# A helical minibinder against a Rhizobiaceae transcriptional regulator

The binder covers a mostly helical surface of a transcriptional regulator from Rhizobiaceae, where leucine and phenylalanine side chains lie among charged ones. The structures are modeled rather than measured, so every effect on binding described here is a prediction.

Target sequence: MGSVALSPDMASSYAKQMVELESRGNGDQMNALERVGRNVGMTARSLRRLINGETDPSVSLLVRIHKAYLDLCARKAESLMQKIEAEKARFGSEHFEDLSAELQALRAKIDARREGVKN

Starting binder, 73 residues: MSILEFAKKFIRKLAERFGAVEELFDIFEKAVEKVADSGDEEADELILTIIELLGQFFNNGDYYDIFYEVIKQ

Computed backbone of the complex, before any changes:
Amino acid sequence: MGSVALSPDMASSYAKQMVELESRGNGDQMNALERVGRNVGMTARSLRRLINGETDPSVSLLVRIHKAYLDLCARKAESLMQKIEAEKARFGSEHFEDLSAELQALRAKIDARREGVKN
Amino acid sequence: MSILEFAKKFIRKLAERFGAVEELFDIFEKAVEKVADSGDEEADELILTIIELLGQFFNNGDYYDIFYEVIKQ
């Protein structure tokens, strides 16, 4: 299952997930659409139409959306790993070592996929 | 409902609602299972801490809707 992430269905799915991950609560979806749109070079309206399956995105837009999605996942994985370090101080590290190791492995997979998108 | 069963339902509901980074949910489910099997006196508090960390990956407080949905079961 290589990098088949360039399909229009993939772009719609990644865009939707980015908006959900960027939303800060009820009523923030338009602001999240605007923030994600700026990252991928789209207006909020154009992004909403893409999410709803109403448009046929260019290959360059598919690549931009895929890279933006992986960048967001990498940032959130890093933030999560930092929070786990704080919890190790509270509870001791033994219960978190496997979780930390698995998250580090996930981050490495995300980074490898990010390099694949560049090529 | 035990804390472990609550945590597993919470993780499953997150996975159903948010398909992002699919491996994340498996990682966290295995983590809570391991803590539950550990015999640690603080296992329940540790499990609750772990699922809160997962919830924080999803950058908005509306994830508490999922907490309520699981509690009502």

The binder's second and third helices and nearby loops form the interface. Each variant is made from the running best, initially the starting binder, and compared with it. Edits always refer to binder residues.

## 1. V21Q

Binder V21 sits in the loop before helix 2, against target L106. With glutamine there, predicted binding is essentially unchanged, and the edit is not kept. The new side chain hydrogen-bonds to target Y69 instead, so a polar contact seems to make up for the lost nonpolar one.

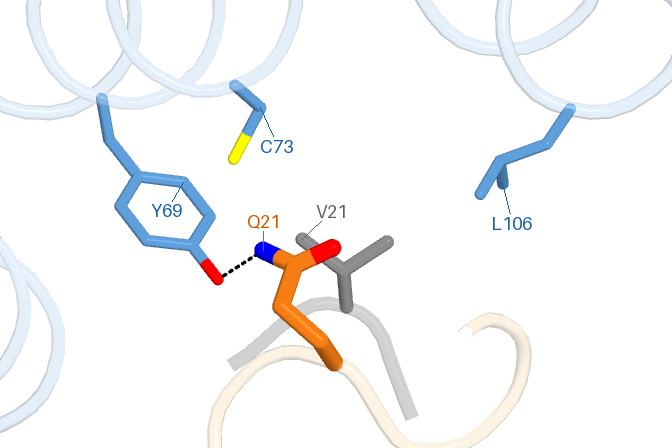
V21Q with target Y69, C73 and L106, showing the old side chain in gray, the new one in orange and the target's residues in blue. These views use one predicted model apiece and draw its polar contacts as dashes; the discussion ignores those that don't recur across predictions.

## 2. L24N/I50V/D62H

Binder L24 in helix 2 rests on target L106, I50 in helix 3 meets target F96, and D62 in helix 4 grazes target N26. The variant ranks far lower and is dropped. Its placement on the target is too uncertain to read contacts from. Putting polar asparagine against a leucine is a plausible cause, but the edits cannot be separated.

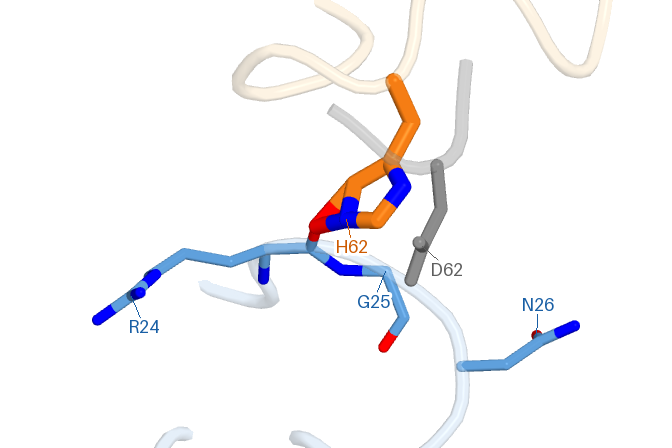
D62H beside target R24, G25 and N26.

## 3. L46I

In helix 3, binder L46 lies against target F91, H95 and F96. Isoleucine ranks about level with it, so leucine stays. The same aromatic rings remain in contact, suggesting that they accept either shape of aliphatic side chain.

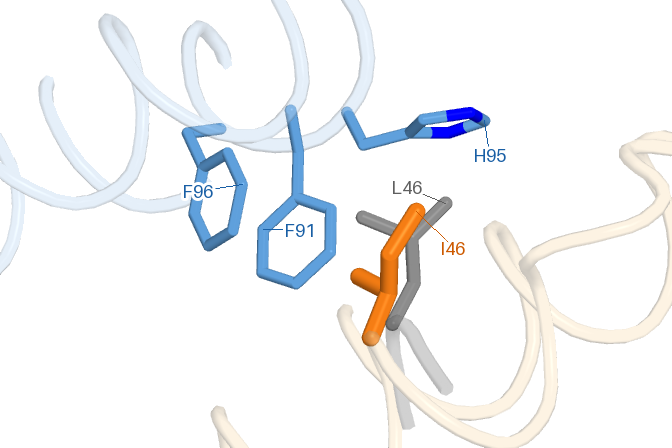
L46I with target F91, H95 and F96.

## 4. L46I/Q56E/D62V

The same edit at the aromatic patch is joined by edits to binder Q56, which hydrogen-bonds to target K83 from helix 3, and to the peripheral D62. Predicted binding hardly moves, and none is kept. Binder I46 retains the aromatic contacts, E56 forms a salt bridge with target K83, and V62 has no lasting partner. The salt bridge may add little because it replaces an existing polar bond.

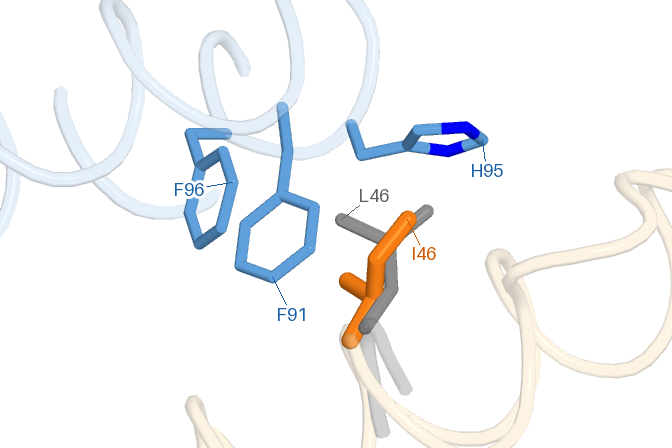
L46I in this variant, with target F91, H95 and F96.

## 5. K34L/E42R

Binder K34 in helix 2 forms a salt bridge with target D98, while E42, in the following loop, only brushes target F91. The variant ranks about the same and is set aside. Binder L34 still touches target D98, R42 hydrogen-bonds to the backbone of target F91, and binder K30 gains a salt bridge with target E102. These gains may offset the lost charge pair.

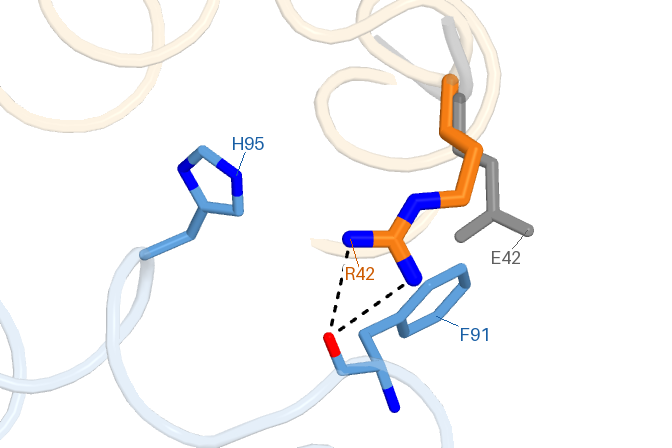
E42R near target F91 and H95.

## 6. A20G

Binder A20, in the loop before helix 2, makes only glancing contact with target Q17, L21 and Y69. Removing its methyl group leaves predicted binding much as it was, and alanine stays. The glycine backbone hydrogen-bonds to target Q17 and Y69, with no evident net benefit.

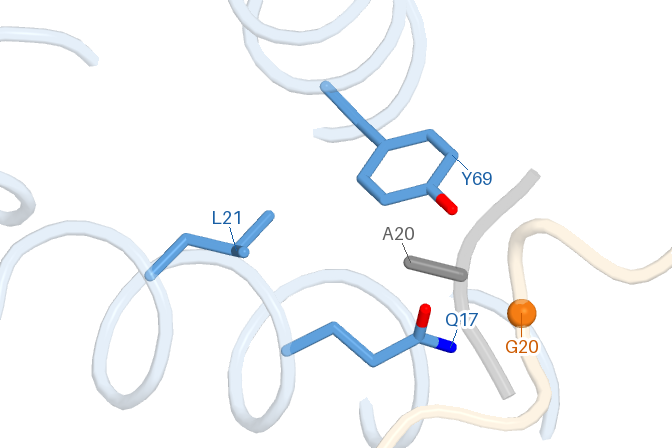
A20G with target Q17, L21 and Y69.

## 7. F28R

From helix 2, binder F28 fits against target L80, L99 and L103. Predicted binding is far weaker with arginine, and the edit is rejected. The model finds no reliable binding position, probably because a charged side chain is costly to bury among leucines and cannot replace the ring's nonpolar surface.

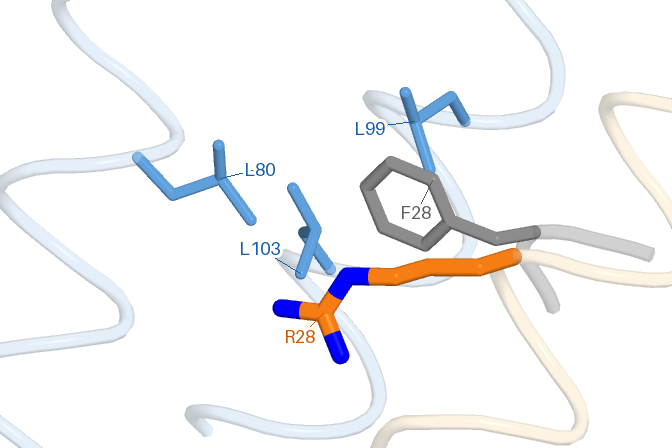
F28R with target L80, L99 and L103.

## 8. K34Q/I50N/F57Y

Binder K34 pairs with target D98, and I50 touches target F96. At the end of helix 3, F57 contacts target L21 and K76, with a backbone hydrogen bond to the latter. The variant ranks on a par with the running best, which stands. Binder Q34 has no steady partner, Y57 keeps only its contact with target K76, and N50 hydrogen-bonds to target H95. Binder T49 now meets target F96, so neighbors may compensate for what is lost.

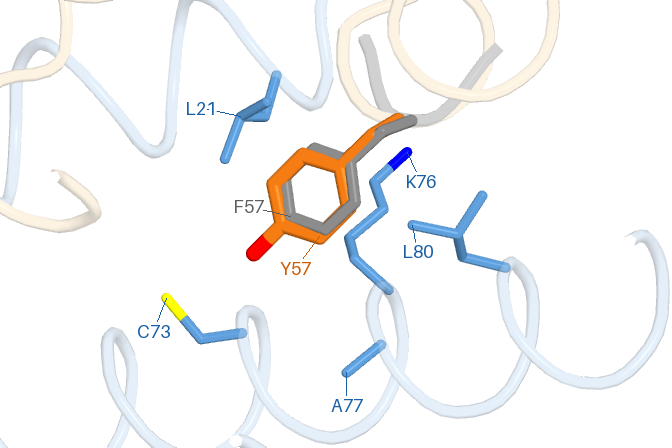
F57Y with target L21, C73, K76, A77 and L80.

## 9. V21L/K30R

Binder V21 contacts target L106, while K30 in helix 2 has no consistent partner. Predicted binding is stronger, and this variant becomes the running best. Binder R30 forms a salt bridge with target E102, whereas the new leucine only skims target Y69 and C73. Binder F18 also gains contact with target L21, and binder L53 with target I84. Arginine's long reach toward the glutamate is a plausible benefit, though neither edit is tested alone.

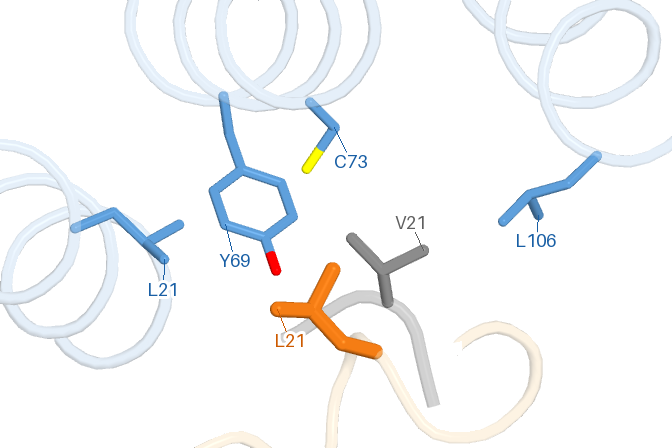
V21L with target L21, Y69, C73 and L106.

## 10. I27V/K34I

Both positions are in helix 2, where binder I27 lies against target E102, L103 and L106 and K34 pairs with target D98. The variant ranks much lower, has no dependable modeled placement, and is discarded. Earlier variants lose K34 without harm, which casts suspicion on shortening I27. However, both new residues are beta-branched, and the pair might also weaken the helix.

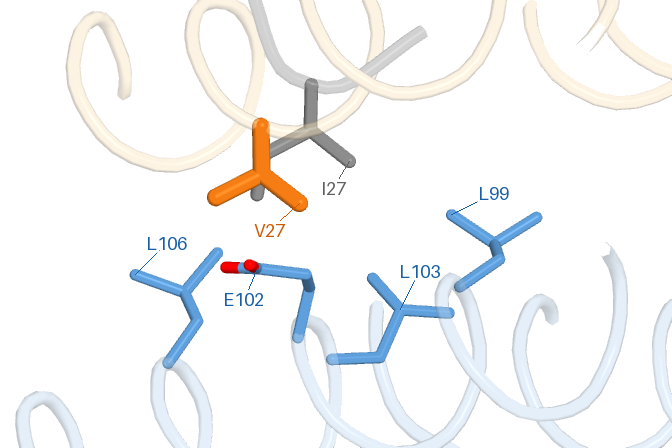
I27V with target L99, E102, L103 and L106.

## 11. A20H

In the running best, the small side chain of binder A20 touches target Y69. Histidine ranks higher and is carried forward. It keeps that contact, reaches target M10, S13, Y14 and Q17, and hydrogen-bonds to the serine. A ring with polar nitrogens seems well suited to this mixed surface, covering space that alanine and glycine leave empty.

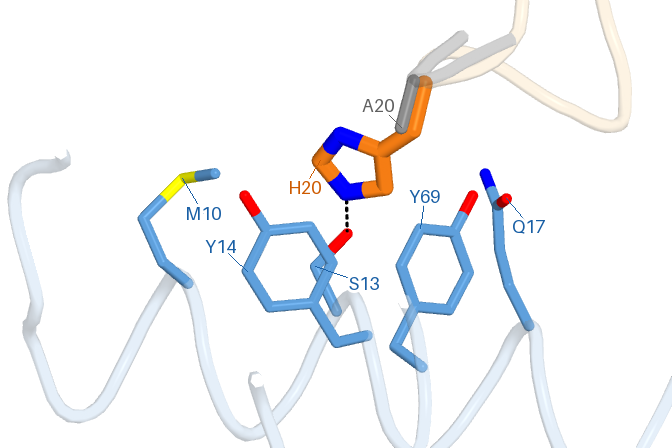
A20H with target M10, S13, Y14, Q17 and Y69.

## 12. L53R

Binder L53 in helix 3 nestles among target L80, K83, I84 and E87. With arginine, predicted binding is far weaker, so leucine stays. Binder R53 forms a salt bridge with target E87, but loses target L80 and I84 and brings its positive charge near target R90. Binder Q56 also loses its hydrogen bond to target K83. The new charge pair apparently cannot repay these costs.

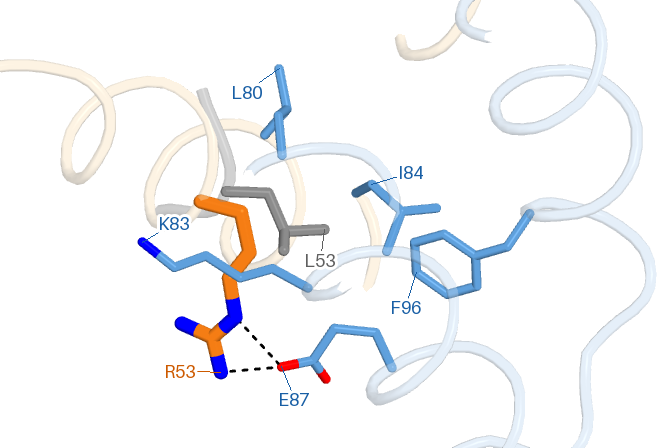
L53R with target L80, K83, I84, E87 and F96.

## 13. E42R/L46E/N60Q

Binder E42 grazes target F91, L46 lies against target F91, H95 and F96, and N60 in helix 4 has no regular partner. This variant ranks higher and becomes the running best. Binder E46 stays against both phenylalanines and hydrogen-bonds to target S93. Binder R42 rests on target F91 despite the nearby positive charge of target R90, while Q60 remains uninvolved. Binder T49, I50 and L53 all gain contact with target F96. Closer seating of helix 3 may explain the gain, but no single edit can be credited.

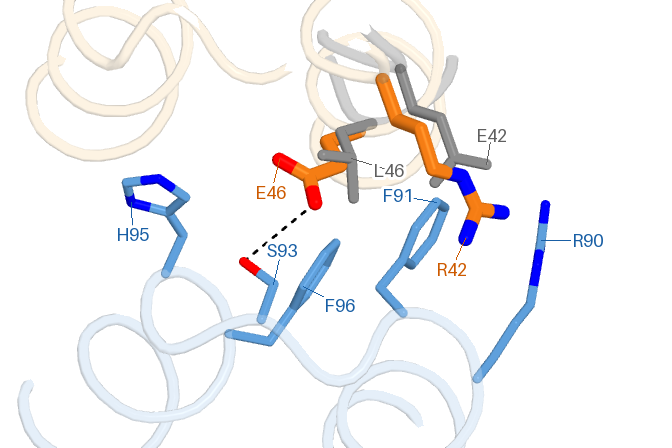
L46E and E42R with target R90, F91, S93, H95 and F96.

## 14. F18L/R30Y

The loop residue F18 of the binder covers target Q17, E20 and L21, and binder R30 pairs with target E102. Predicted binding becomes much weaker, and neither edit is kept. Binder L18 retains target Q17 and L21 but loses target E20, while Y30 finds no stable partner. The smaller side chain, the lost salt bridge or both could be responsible.

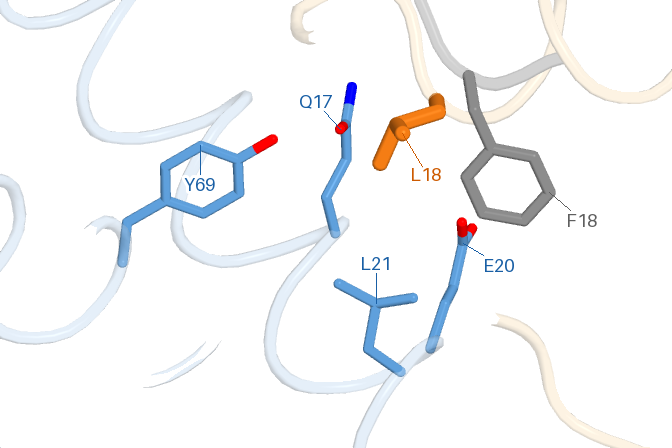
F18L with target Q17, E20, L21 and Y69.

## 15. H20N/I50L

Binder H20 spans target M10, S13, Y14, Q17 and Y69, and I50 touches target F96 and L99. The variant ranks lower and is not adopted. Binder N20 hydrogen-bonds to target S13 and Q17 but no longer reaches target M10 or Y69. Binder L50 loses target L99, and binder E46 loses its bond to target S93. Reduced coverage at either edited site may outweigh the added hydrogen bond.

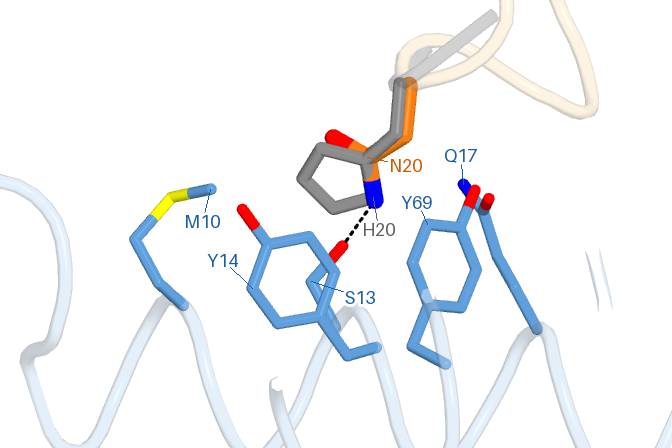
H20N with target M10, S13, Y14, Q17 and Y69.

## 16. E23K/V35M/F57Y

In helix 2, binder E23 touches target L106 and forms a salt bridge with target K109, while V35 meets target H95. Binder F57 lies against target L21 and K76. The variant ranks far lower, leaving the running best in place. Binder K23 loses the salt bridge, M35 extends to target F96, and Y57 shifts to target S79, L80 and K83. Binder H20 also loses its hydrogen bond to target S13. Charge reversal beside a lysine is a likely cause, since F57Y is tolerated in variant 8, but it is not isolated.

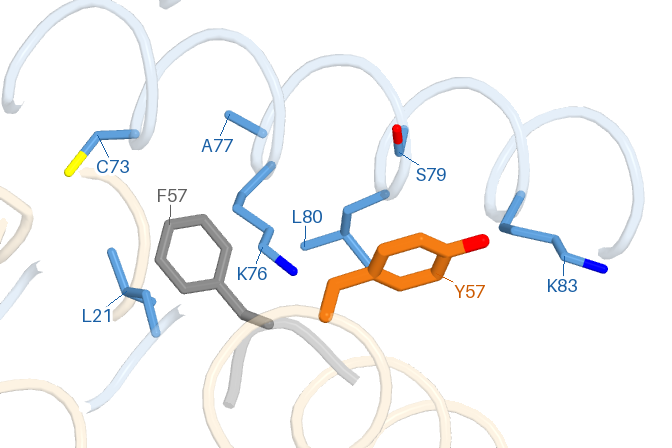
F57Y with target L21, C73, K76, A77, S79, L80 and K83.

## The final design and what the target favors

The best design is variant 13, carrying A20H/V21L/K30R/E42R/L46E/N60Q. It ranks far higher than the start, and its interface is modeled with confidence.

Final sequence: MSILEFAKKFIRKLAERFGHLEELFDIFERAVEKVADSGDERADEEILTIIELLGQFFNQGDYYDIFYEVIKQ

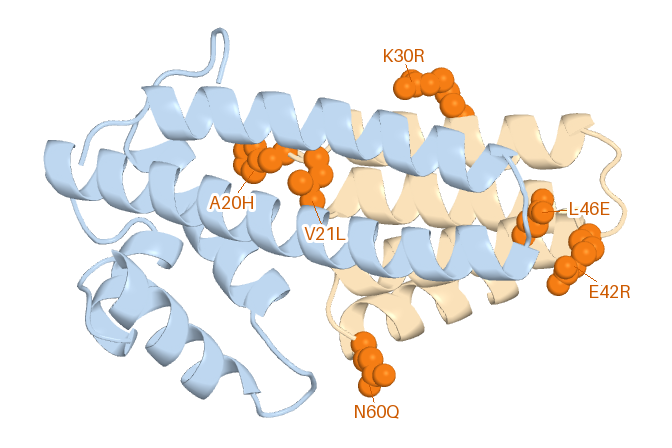
The final complex, with the target in pale blue, the binder in pale orange and side chains that differ from the start as orange spheres.

The predictions favor a nonpolar core, with binder F28 against target L80, L99 and L103, and binder L53 against target L80 and I84. Arginine at either position is strongly disfavored, even where it gains a salt bridge. Binder F18, L24 and I27 also look worth preserving, although that evidence comes from combined edits.

At binder position 20, the models prefer histidine, which offers both a ring and a hydrogen bond to target S13. Along the edge of helix 2, the favored designs have complementary charges, with binder R30 facing target E102 and binder E23 facing target K109. Around target F91 and F96, helix 3 supplies broad contact, and binder position 46 accepts an aliphatic residue or a glutamate that reaches target S93. Binder positions 21, 34, 56 and 62 tolerate some substitutions.

Overall, the predictions favor extending contact at the margins, and they argue against trading nonpolar contacts in the core for charged ones.